Client: The target is an HTH arsR-type domain-containing protein from the Terrabacteria group: MEVEPGVAAAAELFKILGSEPRLTLLRFIRTAPSTVGTIADATGMSQPLVSQHLRTLRQAGLVAATRSGKEMTYRLSDDHVAHVIDDAIAHTQEPRTAASAHPPQTTTEHHRTKDTP

The starting design is a 92-residue minibinder: MKSVKELKEEYTARFKKVIAEAEELAAYYEPLLENGEPVSPRGDEFSTTFNEAFELYFDLNDMYRENAPRKEIEDLLEDMDEALDKLKELSQ

Backbone model:
Amino acid sequence: MEVEPGVAAAAELFKILGSEPRLTLLRFIRTAPSTVGTIADATGMSQPLVSQHLRTLRQAGLVAATRSGKEMTYRLSDDHVAHVIDDAIAHTQEPRTAASAHPPQTTTEHHRTKDTP
Amino acid sequence: MKSVKELKEEYTARFKKVIAEAEELAAYYEPLLENGEPVSPRGDEFSTTFNEAFELYFDLNDMYRENAPRKEIEDLLEDMDEALDKLKELSQ
């Protein structure tokens, strides 16, 4: 099966986004560009851990930074990243009335019993 | 006086060498931080400096690509000197 180039890159992107701490950090900086210290204070992560996540995200092109003196202010790279995160979260919070109506299926009943990797 | 291009090439090479020397120690600390395990004050300083060195390198690349004024690049390189020297010391 041939994988289109955009699909492979998107899959890699989703692997990076599949981290609860990184998603939490991205949601926070989406509201306002922020420094490591501000992010650490808001998220409860240590500053070294925040720095480590920002390095990973910046290498992946998901965040951009602006230098101000010796401090770095981080923001999402573009609106596409913000929309992906917003849509994913909105989807998980939607009522399951319209999308879950299936005739008797082979399966499985509960979606709440799984979740923690 | 070195050109901006020569400075970028010099600092890129120095960055790569210092990072390569630090990578084994970085691989030791990164999972500890992610798991919330305690690290020593020296380990915190190492991890912070390691990530700072990457951030300065990313900034150098951005400034070079965007034709930032030489003075701004030189100011960044002073910070990069400090970070790379510190990282090299912490990697010993």

Where do they meet?

Consultant: On the target's helical residues P48, S51, Q52, R55, R58 and Q59, and its strand residues R67, M72 and Y74. The binder's second helix supplies most contacts to this arginine-rich surface, helped by the first and third. All structures and outcomes here are computed, not measured.

Client: What do the replacements L56W and D59Y do?

Consultant: In helix 2, L56 grazes the target's R67, while D59 forms salt bridges with its R58 and R67 and touches M72. The mutant is a better predicted binder and becomes the working design. W56 lies against R67 and M72; Y59 covers those and T66, and hydrogen-bonds to R67's backbone. Together, the larger side chains probably cover the strands more fully.

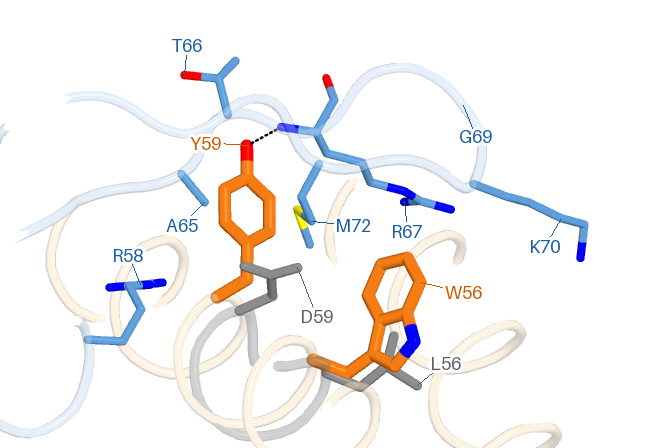
L56W and D59Y near the target's R67 and M72, with old side chains gray, new ones orange and target residues blue. Here and below, any dashes link polar atoms that lie close in one sampled model; a bond that most other predictions lack is treated as absent in the text.

Client: What about E30W with E34F, in helix 1?

Consultant: Both glutamates hydrogen-bond to the target's Q52, and E30 also pairs with its R55. Predicted affinity is far lower. No reliable binding arrangement emerges, perhaps because these rings cannot accept hydrogen bonds or offset arginine's charge as carboxylates do.

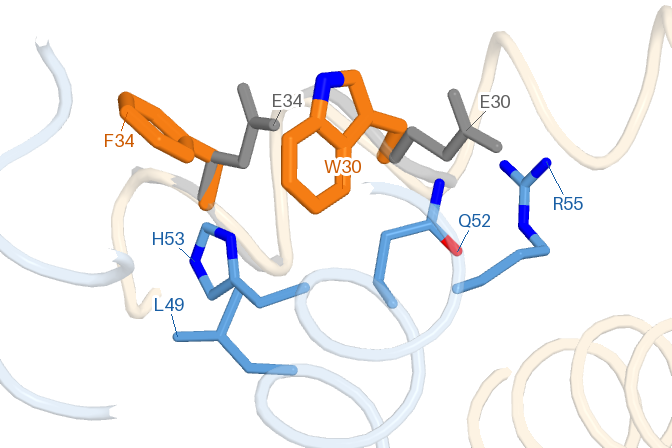
E30W and E34F beside the target's Q52 and R55.

Client: And E55N with D62W?

Consultant: Both helix 2 acids form salt bridges with the target's R58; E55 also touches its M72 and hydrogen-bonds to its Y74. This is a much poorer predicted binder. Its placement is uncertain, but removing both charges from around R58 is a plausible cause.

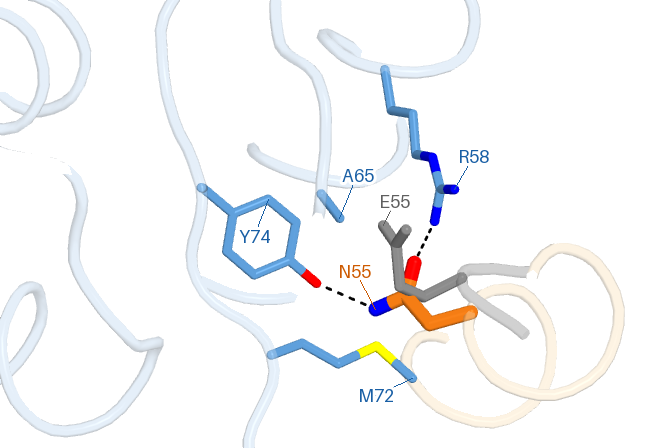
E55N with the target's R58, M72 and Y74.

Client: How does F54Y fare?

Consultant: F54, in helix 2, rests against the target's R55. Predicted affinity is higher, so Y54 joins the working design. Tyrosine keeps that contact, and the binder's F58 now reaches R55 too. Aromatic rings suit arginine's flat, charged end, and the packing may be snugger, though no new hydrogen bond explains the gain.

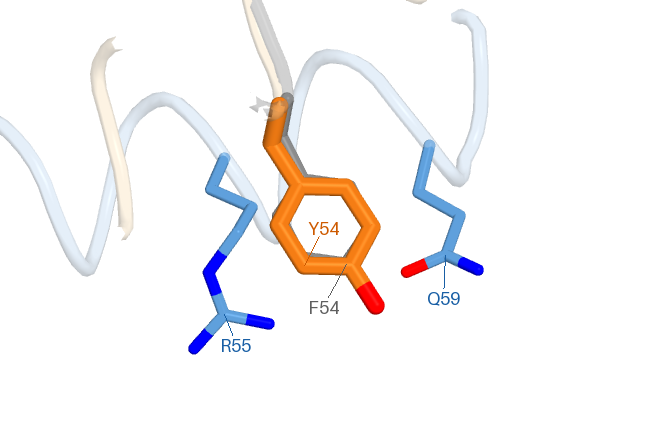
F54Y near the target's R55 and Q59.

Client: What happens with L33D and D44E?

Consultant: L33 in helix 1 and D44 in helix 2 both touch the target's P48. The mutant is a far poorer predicted binder, with no dependable position on the target. Trading leucine for a charge beside proline's nonpolar ring could be costly, although D44E may contribute.

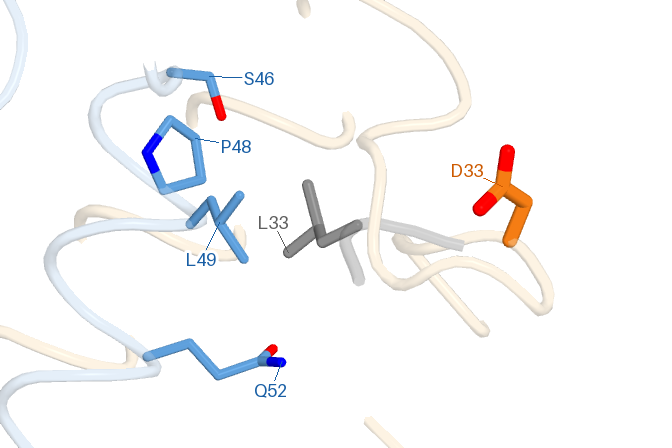
L33D, overlaid on the working design's pose, near the target's P48 and L49.

Client: Suppose we take N51D and D75N?

Consultant: N51, in helix 2, touches the target's S51 and Q52 and hydrogen-bonds to its R55. D75, in helix 3, makes a backbone hydrogen bond with the target's R67. Predicted affinity is much lower. D51 gains a salt bridge to R55, but N75 only brushes R67, and the binder's W56, F58 and L76 lose contacts. The new charge pair apparently cannot compensate, and neither replacement can be singled out.

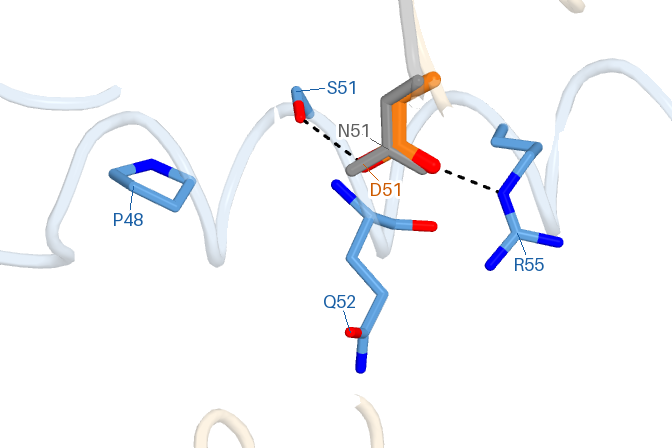
N51D among the target's S51, Q52 and R55.

Client: What does F58D do?

Consultant: The binder's F58, in helix 2, spreads across the target's R55, R58 and Q59. Aspartate makes it a much poorer predicted binder. D58 forms a salt bridge to R58 but loses the ring's packing. Broad coverage seems worth more here than a complementary charge.

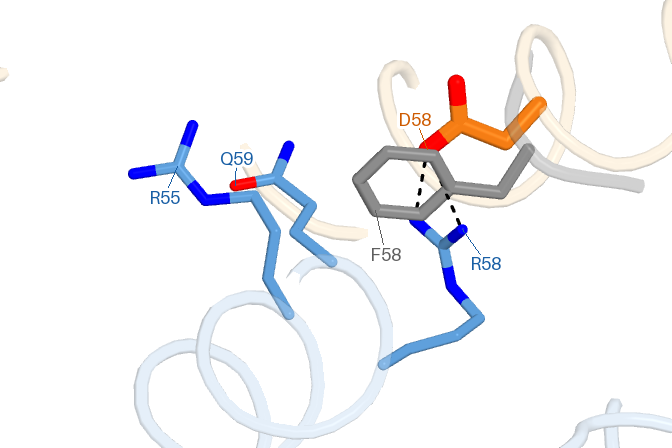
F58D facing the target's R55, R58 and Q59.

Client: And D79T with E82L, in helix 3?

Consultant: D79 forms salt bridges with the target's R67 and K70, and E82 with K70. Predicted affinity ends up far lower. T79 scarcely reaches R67, and L82 makes no lasting contact. Leaving K70 without either acidic partner may be the problem.

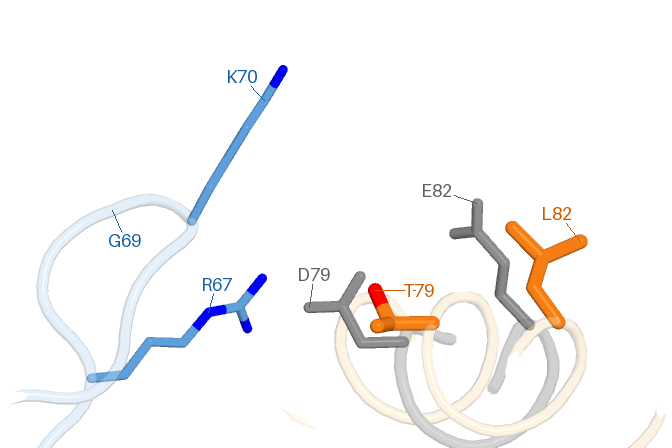
D79T and E82L near the target's R67 and K70.

Client: What if Y59D restores the original aspartate?

Consultant: Y59 lies over the target's T66, R67 and M72 and hydrogen-bonds to R67's backbone. The reversion is a far poorer predicted binder. D59 pairs with R67 and touches M72, but the backbone bond disappears, and the binder's W56 loses the target's K70 and M72. A longer, neutral side chain probably suits this strand edge better.

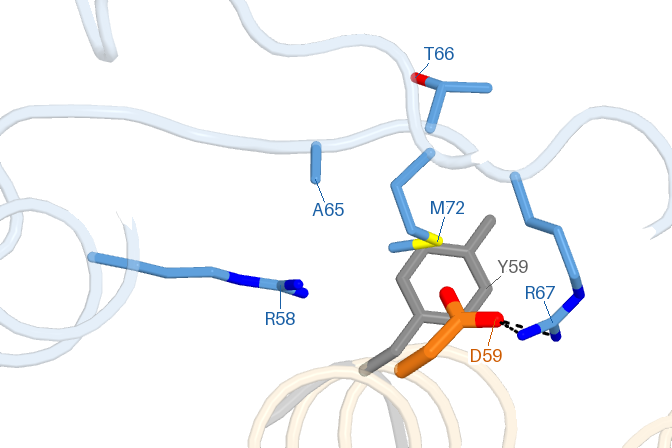
Y59D beside the target's T66, R67 and M72.

Client: How about Y54R with F58L?

Consultant: Both rings contact the target's R55, and F58 also covers its R58 and Q59. Without them, predicted affinity is much lower. The binder's R54 puts a positive charge near R55, while L58 reaches only R58. Repulsion and reduced coverage could both contribute.

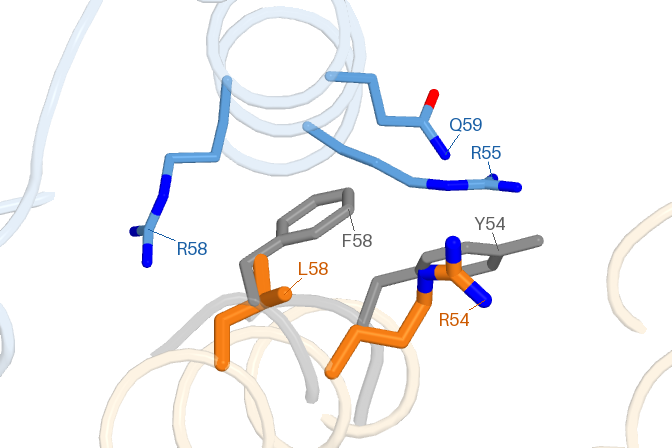
Y54R and F58L with the target's R55, R58 and Q59.

Client: What comes of D75S and D79N?

Consultant: D75 has its backbone hydrogen bond with the target's R67, and D79 pairs with R67 and K70. Predicted affinity is essentially unchanged, and the working design stays as it is. S75 hydrogen-bonds to R67, while N79 only skims the target's R67, G69 and K70. D79's salt bridges therefore look dispensable in this setting, possibly because S75 helps and the binder's E82 remains.

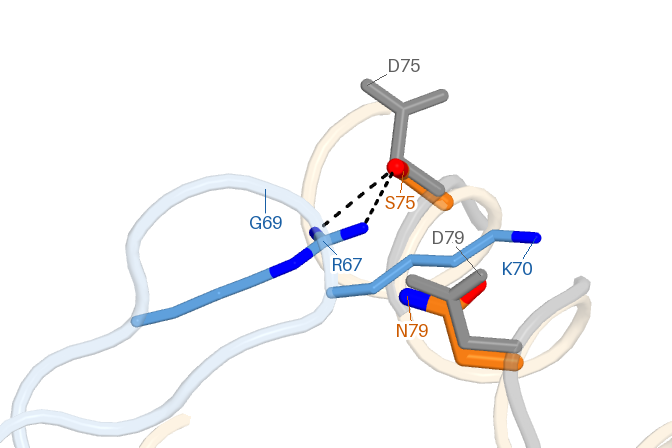
D75S and D79N near the target's R67, G69 and K70.

Client: And E30N together with N51V?

Consultant: E30 and N51 both engage the target's Q52 and R55, holding the arginine by a salt bridge and a hydrogen bond, respectively. The result is a much poorer predicted binder, and its docking is unresolved. Asparagine lacks the charge and valine the hydrogen-bonding side chain, so R55 may be left poorly partnered.

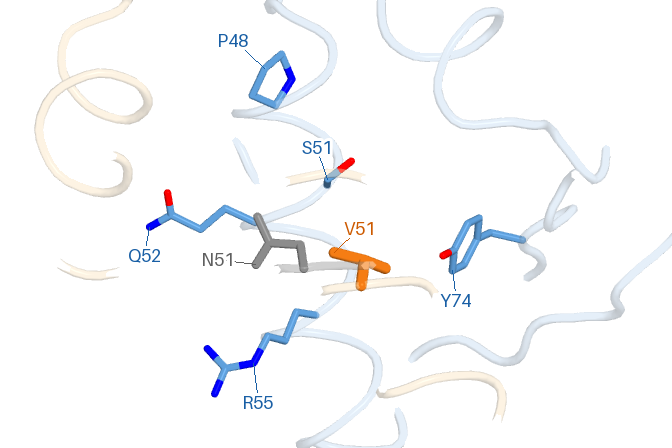
N51V near the target's S51, Q52 and R55.

Client: What about swapping acids, with E30D and D79E?

Consultant: E30 pairs with the target's R55 and makes a backbone hydrogen bond with its Q52; D79 pairs with its R67 and K70. Predicted affinity is far lower. D30 keeps the salt bridge but loses the hydrogen bond. E79 hardly meets R67, and the binder's W56 and E82 lose K70. With the charges preserved, side-chain length seems to matter at one or both positions.

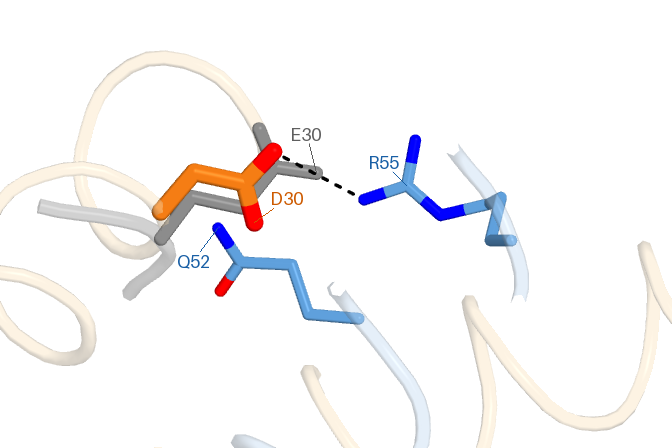
E30D beside the target's Q52 and R55.

Client: How do L33W and F58Q fare?

Consultant: L33 touches the target's P48, and F58 spans its R55, R58 and Q59. This pair gives a far poorer predicted binder with no trustworthy complex to inspect. Tryptophan might crowd P48, or glutamine might cover too little of the arginines.

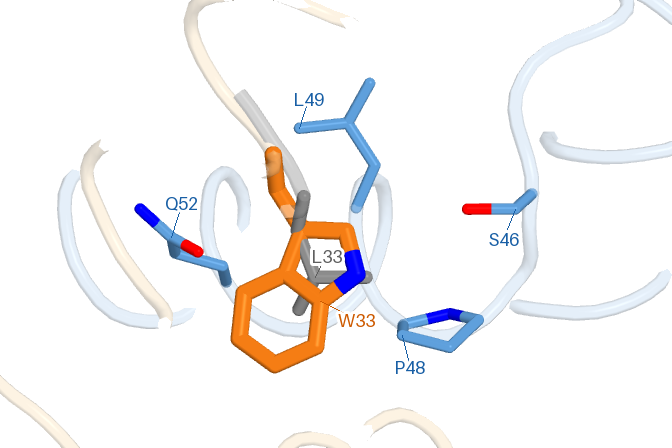
L33W near the target's P48, L49 and Q52.

Client: What does E55D do alone?

Consultant: The binder's E55 pairs with the target's R58, touches M72 and hydrogen-bonds to Y74. Predicted affinity is lower. D55 keeps these partners but no longer packs against R58, and the binder's W56, F58 and Y59 lose contacts. The shorter acid may pull its neighbors out of position.

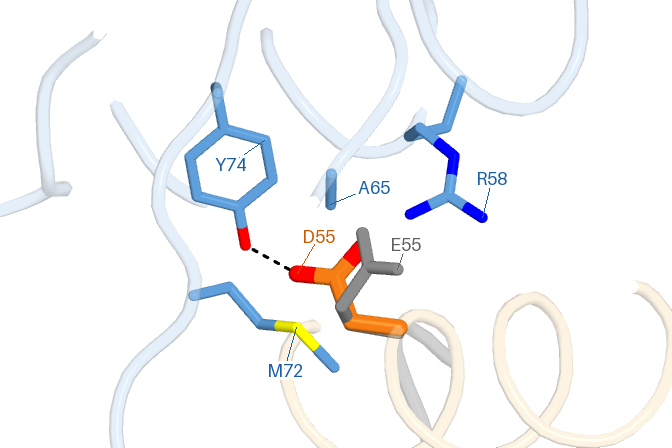
E55D among the target's R58, M72 and Y74.

Client: And F50W?

Consultant: F50, in helix 2, sits against the target's R55. The mutant is a poorer predicted binder. W50 makes only glancing contact with R55, suggesting that the larger ring fits this space less well.

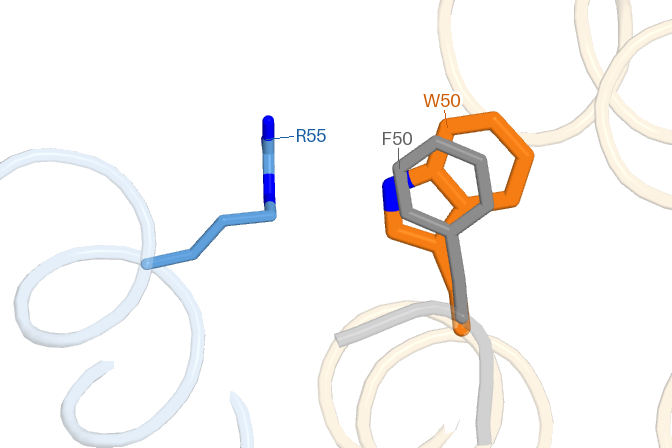
F50W next to the target's R55.

Client: What about D44I with Y59Q?

Consultant: D44 touches the target's P48, while Y59 covers its T66, R67 and M72 and bonds to R67's backbone. Predicted affinity is higher, and both replacements enter the working design. I44 offers P48 a nonpolar partner. The binder's Q59 keeps M72 and hydrogen-bonds to the backbone of the target's A65 instead. Either change could carry the gain, but a ring at 59 is evidently not essential in this combination.

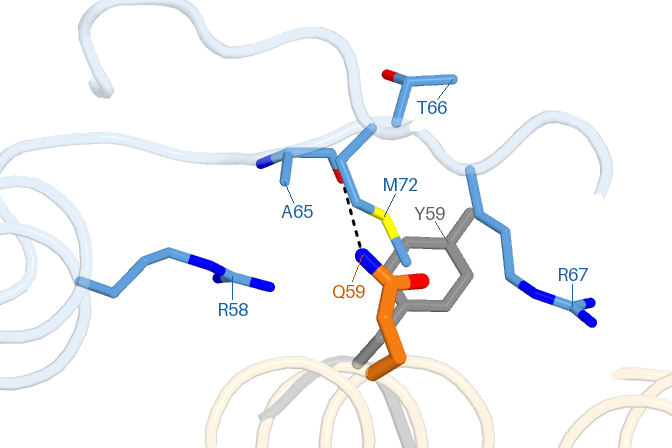
Y59Q near the target's A65, R67 and M72.

Client: Which design is best overall?

Consultant: That one, carrying D44I, F54Y, L56W and D59Q relative to the start. It is a far better predicted binder, with a confidently modelled interface: MKSVKELKEEYTARFKKVIAEAEELAAYYEPLLENGEPVSPRGIEFSTTFNEAYEWYFQLNDMYRENAPRKEIEDLLEDMDEALDKLKELSQ

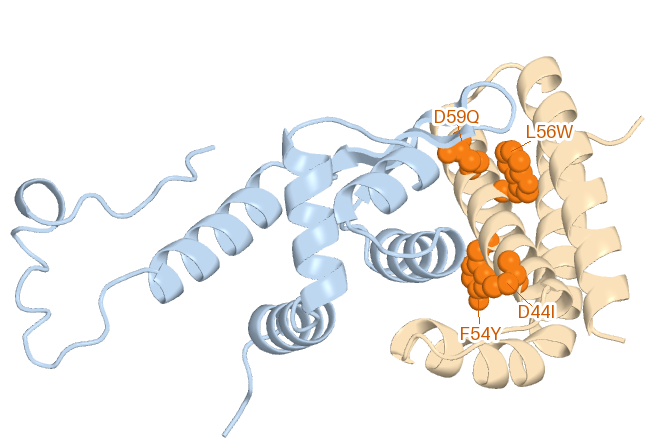
The final complex, with the target pale blue, the binder pale orange and side chains that differ from the start as orange spheres.

Client: So what does this target want from a binder?

Consultant: The predictions favor aromatic cover over the target's R55 and R58, from the binder's F50, Y54 and F58, surrounded by well-placed polar groups. The binder's E30, E34 and N51 serve the target's Q52 and R55, while its E55 and D62 pair with the target's R58.

At the target's P48, they favor the binder's aliphatic L33 and I44. Along the strands, they favor the binder's W56 and a long, neutral side chain at 59 that can hydrogen-bond to the backbone. The binder's D79 and E82 meet the target's K70, although asparagine at 79 is tolerated alongside serine at 75. Many of these preferences rest on paired replacements and are less certain individually.

The single replacements argue against aspartate at binder positions 55, 58 and 59, and against tryptophan at 50. More tentatively, avoid a positive charge at 54 or removing both acids around one basic target residue. Even on this positive surface, the predictions do not favor a salt bridge bought at the cost of packing.